Mutating a nanobody against a GFA family protein

The target was a GFA family protein from Alphaproteobacteria: MTEVTCHCGAVHLTVPQAPTEVTECNCSVCRRLGARWAYYTPSEVSVAQVGSTHPYVWGDRMLAFHRCRRCGCVTHWQSLSVQPRMAINARMIDGLDWTKVRIRQFDGDKTWAYLETPGGEAHIA

The starting nanobody, numbered sequentially like the target, was: QVQLVESGGGLVQAGGSLRLSCAASGSISSISIEGWYRQAPGKERELVAAIIIEYGETYYADSVKGRFTISRDNAKNTVYLQMNSLKPEDTAVYYCAALDVTTLKFYWGQGTQVTVSS

Computed backbone of the complex, before any changes:
Amino acid sequence: MTEVTCHCGAVHLTVPQAPTEVTECNCSVCRRLGARWAYYTPSEVSVAQVGSTHPYVWGDRMLAFHRCRRCGCVTHWQSLSVQPRMAINARMIDGLDWTKVRIRQFDGDKTWAYLETPGGEAHIA
Amino acid sequence: QVQLVESGGGLVQAGGSLRLSCAASGSISSISIEGWYRQAPGKERELVAAIIIEYGETYYADSVKGRFTISRDNAKNTVYLQMNSLKPEDTAVYYCAALDVTTLKFYWGQGTQVTVSS
């Protein structure tokens, strides 16, 4: 079990295991958040703190970004589409060893596709 | 448990209007977003409009902007979709949905058919 918490502790989620891969999206919301998204199905995510978040839905109307009502941290998003998709902000995981996490760059601003890194993979914490 | 009941669907001529209603009941205190979705035969279900309950901010798919309006009566726990200037391509089953922030689950209504004839 891996714990996902906002800075003040009011928003507390758990997931089965720490992520080994995260996504940095360059769209206008995500670049301002500085978020590193780890994908889980909604059934994999348990909510420990009830009623602690406030959603922000932006532009593409596909994603609801949940932010802590007290400290403002964005802990997760959920897709408003029928296909169950959500992501946890892995920056909310204390003690994550970033040297063991693949960080992928996603072009959410224009192409809606991952940006490939020539010559192989690098894990930057 | 959250129950969502839609009403107001039907057959209408192109250029006409319909108003859909969705009444929510049950454990609704943690519902943060309500929306309308639609599914035409052979197509995926898609978001039409959404409303953030707390402050009333609304969102629309590009295909319906300027024609459809989502609104909510907080006293009745009812969300509405006013559909004006209807086109044959708006023909679909329309579903009400609600997002519960405490369980991360979507709740769905049974759907209501909207048919727009030319």

All structures and binding effects here were computed, not measured.

1. For the I33L, I52T and Y59N variant, expected binding was far weaker than for the starting design, our first baseline. The original Ile33, Ile52 and Tyr59 together covered the target's Pro55, Val57 and Leu80. The variant could not be placed reliably, perhaps because smaller, polar residues at 52 and 59 suited that hydrophobic patch poorly.

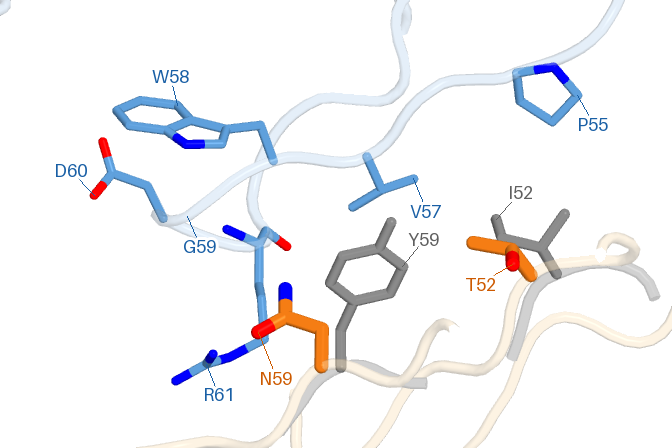
Y59N and I52T near target Pro55 and Val57, with the variant overlaid on the earlier pose (old side chains gray, new ones orange, target residues blue). Here and below, any dashes link polar atoms that lie close in one sampled model; a bond that most other predictions lack is treated as absent in the text.

2. Introduced together, Y59I and V101E were a roughly neutral change for predicted binding, and neither was kept. Ile59 retained the contact with target Val57 and added Met62. Val101 had only grazed the target, whereas Glu101 hydrogen-bonded to its Thr53 and rested against its His66. The new contacts brought no apparent net benefit.

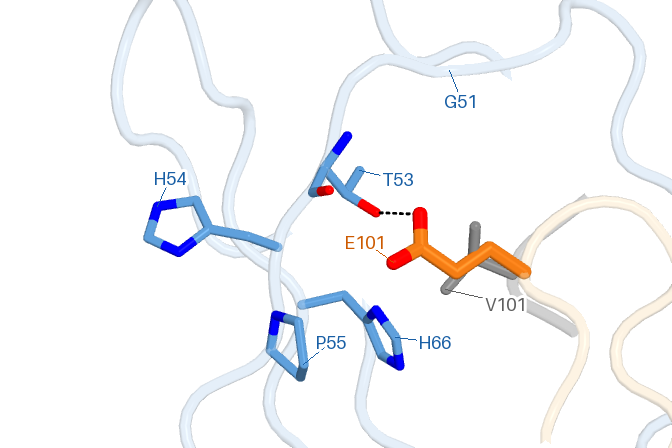
V101E beside target Thr53 and His66.

3. Carrying I33A and E54S, the modelled complex appeared far less stable than the baseline, and no dependable pose emerged. Alanine probably could not span target Pro55 and Leu80 as Ile33 had, and serine lacked the charge behind Glu54's salt bridge to target Arg69. Either loss could have been responsible.

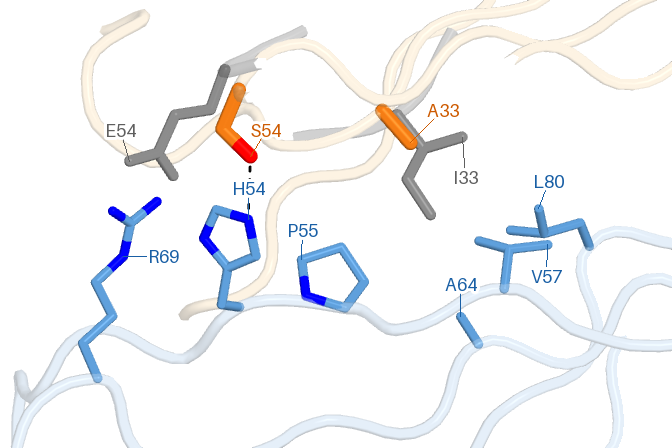
I33A and E54S with target Pro55, Arg69 and Leu80.

4. Versus the baseline, the S29A, E54D and L99P variant was predicted to be a much stronger binder, and it became the new baseline. Asp54 preserved the salt bridge to target Arg69. Ala29 brushed the target where serine had made no steady contact, while Pro99 touched target Gln78 more lightly than leucine had. Further along CDR3, Thr102 traded packing on target Val50 for a backbone-to-backbone hydrogen bond with Val47, and the binder's Leu104 reached target Pro42. Proline restricts the backbone and may have settled the loop, but no mutation was tested alone.

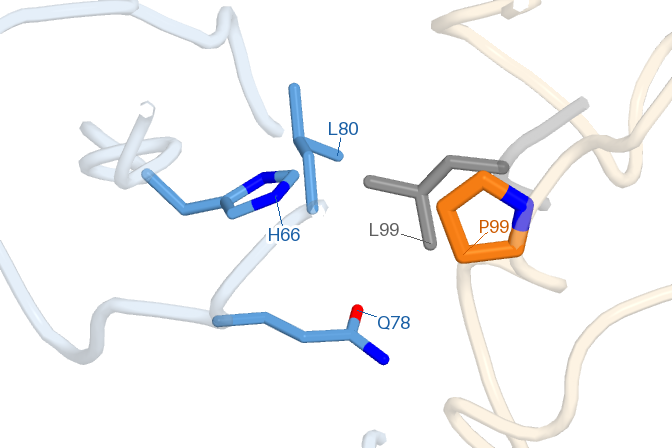
L99P near target Gln78 and Leu80.

5. The combination of Y55H, Y59A and T103I worsened predicted binding sharply. His55 still lay against target His54, and Ile103 gained packing on target Met86. But Ala59 kept only the packing on target Val57, losing tyrosine's hydrogen bond to that backbone and its contact with Met62. The pose shifted, Thr102's backbone bond broke, and the binder's Asp62 came near the like-charged target Asp60.

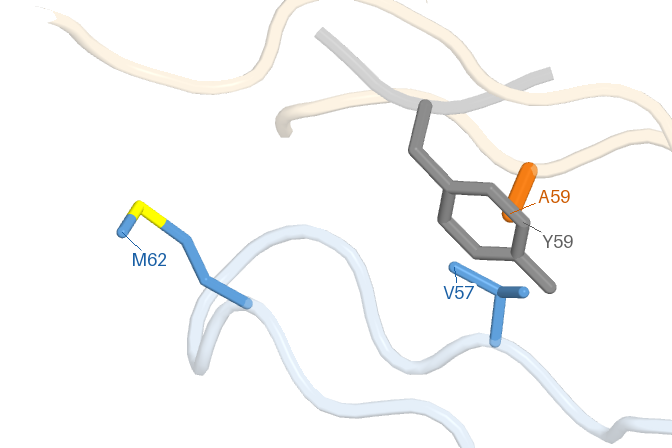
Y59A beside target Val57 and Met62.

6. With I33R, I52H and D54I, we'd have expected much weaker binding than the baseline's. There was no trustworthy pose to inspect. The mutations put charged or polar groups where isoleucines had covered target Pro55, and a hydrocarbon where aspartate had paired with target Arg69, plausibly mismatching both sites.

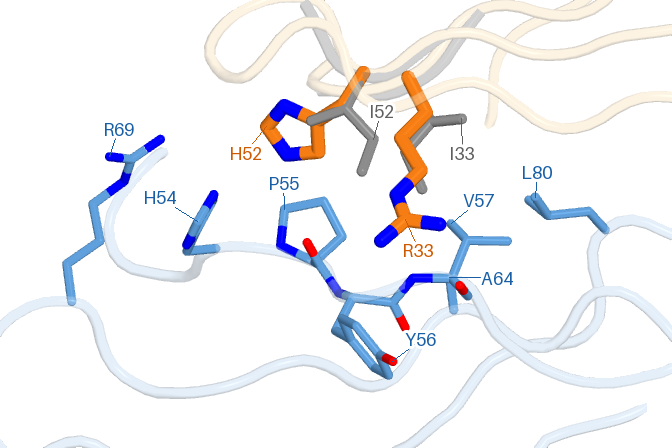
I33R and I52H near target Pro55, Val57 and Leu80, with the variant overlaid on the earlier pose.

7. Together, A29Y, D54S and V101I were a setback for computed binding. Ile101 sat against target Val50 just as valine had, and Tyr29 found no steady partner despite its size. Ser54 gave up the salt bridge to target Arg69 and gained nothing in return, making it the likeliest cause.

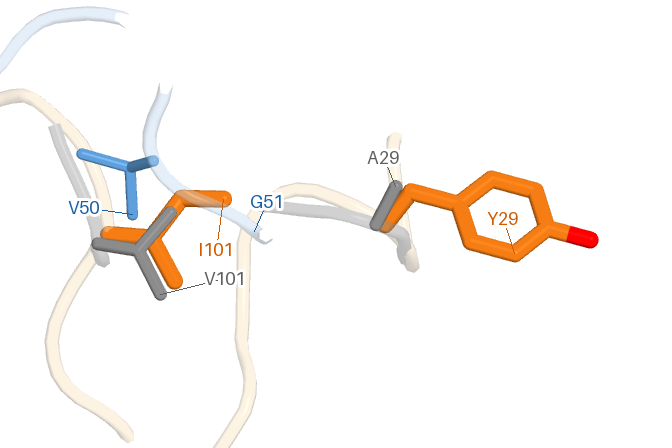
V101I and A29Y near target Val50 and Gly51.

8. The predicted complex carrying Y55F, V101I and L104V looked less stable than the baseline. Phe55 stayed on target His54 and added Arg69, while Ile101 slipped off target Val50. Leu104 had nestled among the target's Pro42, Val45, Val47, Gln78 and Met86, with a backbone hydrogen bond to Gln78. The shorter Val104 lost that bond and both valines, suggesting that it underfilled the pocket.

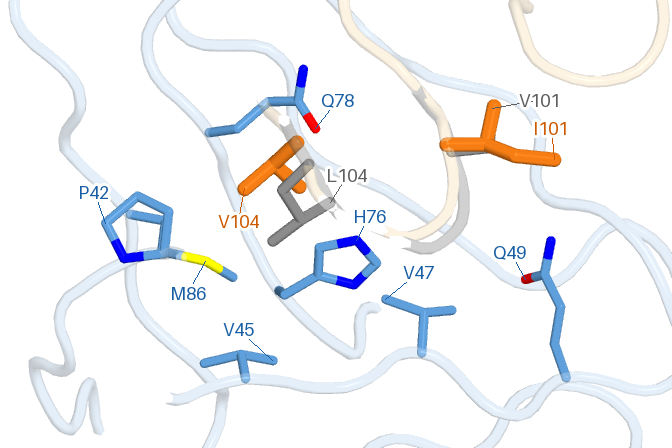
L104V and V101I with target Pro42, Val45, Val47, Gln78 and Met86.

9. Against the baseline, the Y55F, V101I and L104T variant was modelled as a far weaker binder. Thr104 retained only packing on target Gln78, and Thr102 lost its backbone bond to target Val47. This variant differed from trial 8 only at 104, isolating the extra damage. Threonine is about valine's size but swaps a methyl for a hydroxyl, so the pocket seemed to need nonpolar character.

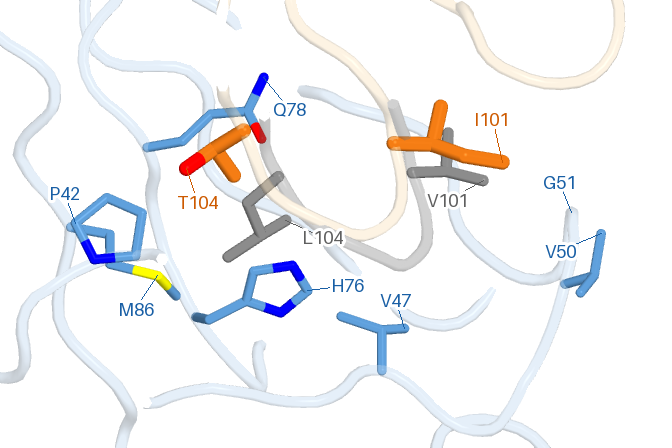
L104T and V101I with target Pro42, Val50, Gln78 and Met86.

10. Combining Y55F, Y59R and F106Y reduced predicted binding greatly. Phe55 and Arg59 kept the tyrosines' contacts, and Tyr106 hydrogen-bonded to the backbone of target Ser79, which phenylalanine had only skimmed. Leu104 did lose target Pro42, but the contacts did not explain so large a drop.

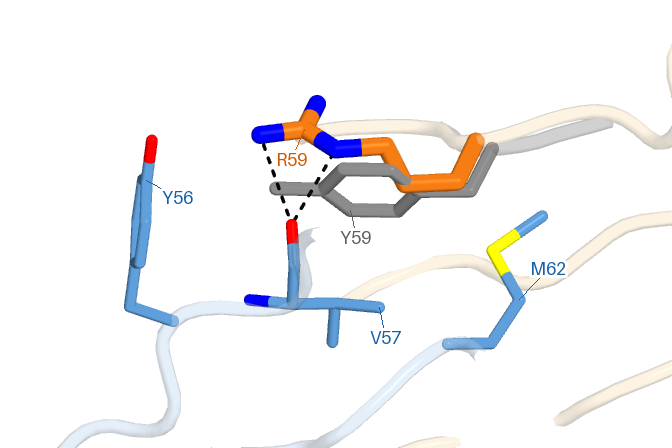
Y59R beside target Val57 and Met62.

11. For the Y55D and V101E variant, expected binding was stronger than the baseline's, and both mutations were carried forward. Asp55 replaced ring packing on target His54 with a hydrogen bond. Glu101 left target Val50 and hydrogen-bonded to the backbone of Gly51. The binder's Thr102 gained packing on target Val47 and Val50, although Leu104 lost Val47. Both sites seemed to welcome hydrogen-bond acceptors, but V101E had also appeared in the neutral trial 2, so its own share was uncertain.

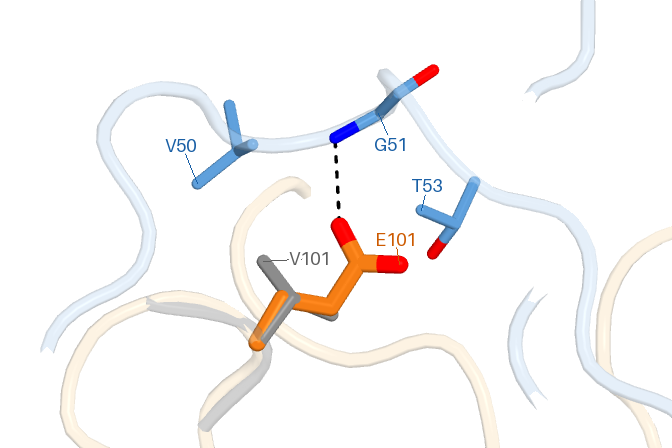
V101E near target Val50, Gly51 and Thr53.

12. Introduced into this baseline, Y59W and L104D were a major setback for predicted binding. Trp59 maintained packing on target Val57 and Met62, with its hydrogen bond now going to the backbone of Gly59. Asp104 retained only target Pro42, and Thr102's backbone bond disappeared again. A carboxylate is costly to bury in a hydrophobic pocket, which probably explained much of the loss.

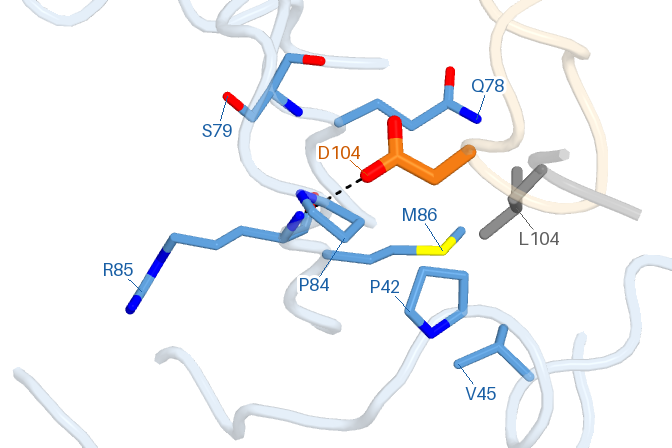
L104D with target Pro42, Val45, Gln78 and Met86.

13. Carrying S30R and D55H, the modelled complex appeared about as stable as the baseline, which stayed in place. Arg30, like serine, merely grazed target Val50. His55 kept a hydrogen bond to target His54 and also packed against it, suggesting that position 55 did not need a negative charge.

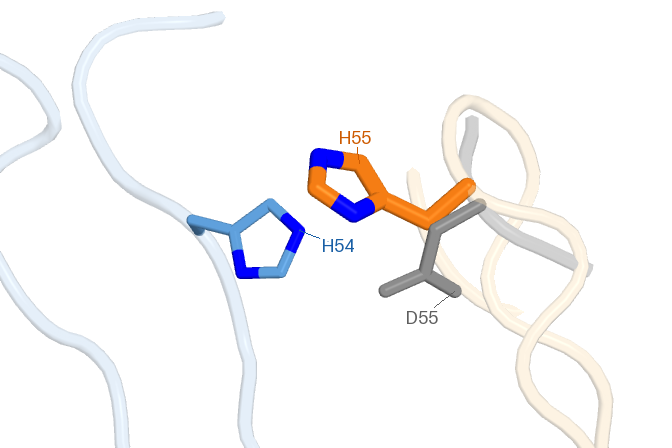
D55H beside target His54.

14. Versus the baseline, the S32V and I33T variant was the weaker binder in prediction. Val32 touched target Pro55 as serine had, but Thr33 held only Pro55 and lost target Leu80. Leu104 also lost target Met86. Extra contacts from Glu101 apparently did not compensate, consistent with position 33 needing isoleucine's nonpolar reach.

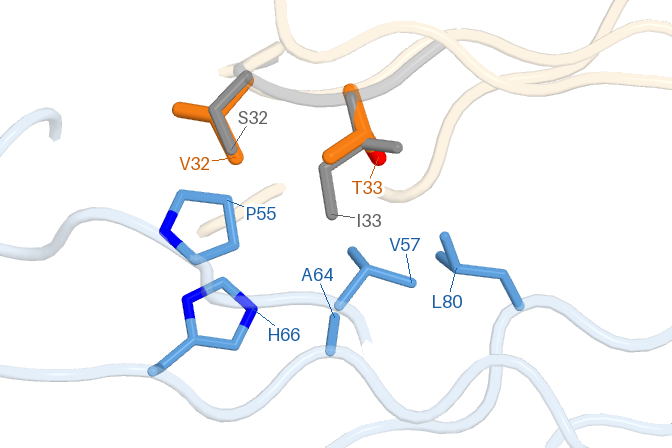
I33T and S32V near target Pro55 and Leu80.

15. Taken together, I52H, P99R and T102A worsened computed binding severely and left the pose unresolved. Ile52 had covered target Pro55, Pro99 had lightly touched the target, and Thr102 had lain along its Val47 and Val50. Lost packing or a looser CDR3 could each have contributed.

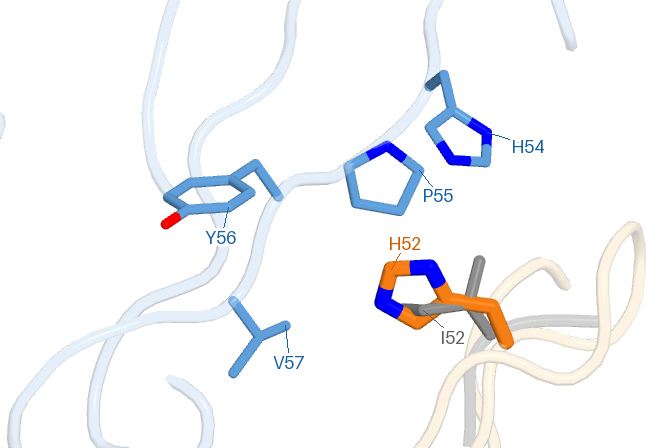
I52H near target His54, Pro55 and Val57.

16. With A29F, D54E and D55A, expected binding was on par with the baseline's, and the mutations were not retained. Phe29 only skimmed target Val50, as alanine had. Both aspartates' hydrogen bonds to target His54 vanished, yet Glu54 preserved the salt bridge to target Arg69. That charge pair therefore seemed more important than the bonds to histidine.

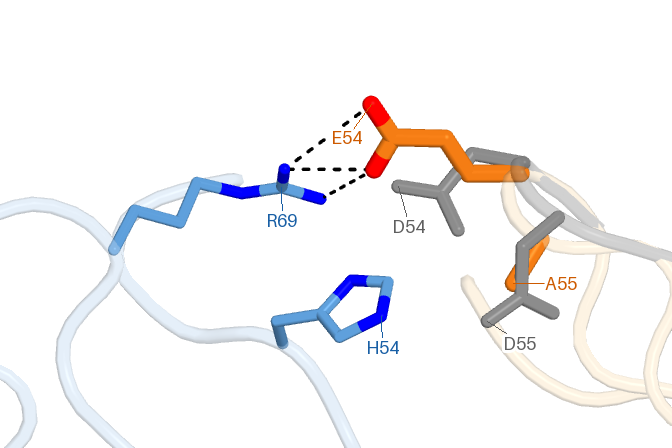
D54E and D55A beside target His54 and Arg69.

The best design came from trial 11 and carried S29A, E54D, Y55D, L99P and V101E. It had a confidently modelled interface and far better predicted binding than the start: QVQLVESGGGLVQAGGSLRLSCAASGSIASISIEGWYRQAPGKERELVAAIIIDDGETYYADSVKGRFTISRDNAKNTVYLQMNSLKPEDTAVYYCAAPDETTLKFYWGQGTQVTVSS

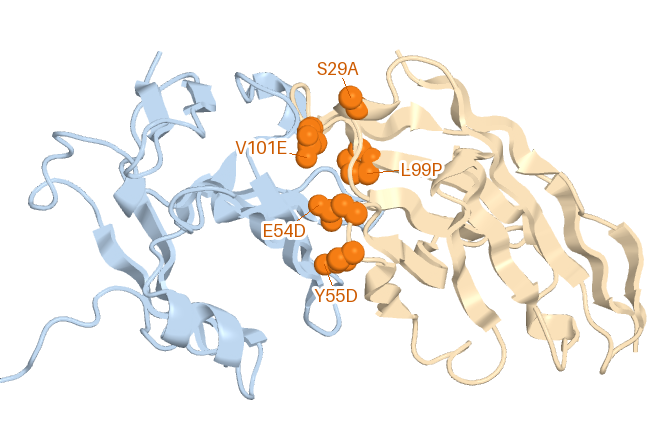
The final complex, with the target pale blue, the binder pale orange and side chains that differ from the start as orange spheres.

Overall, the predictions favored a binder that covered two hydrophobic areas and kept one salt bridge. Leu104 filled the pocket around target Pro42, Val45, Gln78 and Met86, beside Thr102's backbone bond to target Val47. Ile33, Ile52 and Tyr59 covered target Pro55, Val57, Met62 and Leu80, while the binder's Tyr37, Arg45, Leu47, Phe106 and Trp108 extended the contact around target Leu80 and Val82. An acid at 54, either Asp or Glu, paired with target Arg69.

The favored design also had Pro99 and Glu101, though neither was isolated as a cause, and positions 29, 30 and 55 looked more permissive. The predictions argued against smaller or polar residues at 104, replacing the isoleucines at 33 and 52, and removing the charge at 54. At 59, isoleucine was the only replacement seen in a variant that held its ground. Most of these preferences were inferred from mutations made in groups.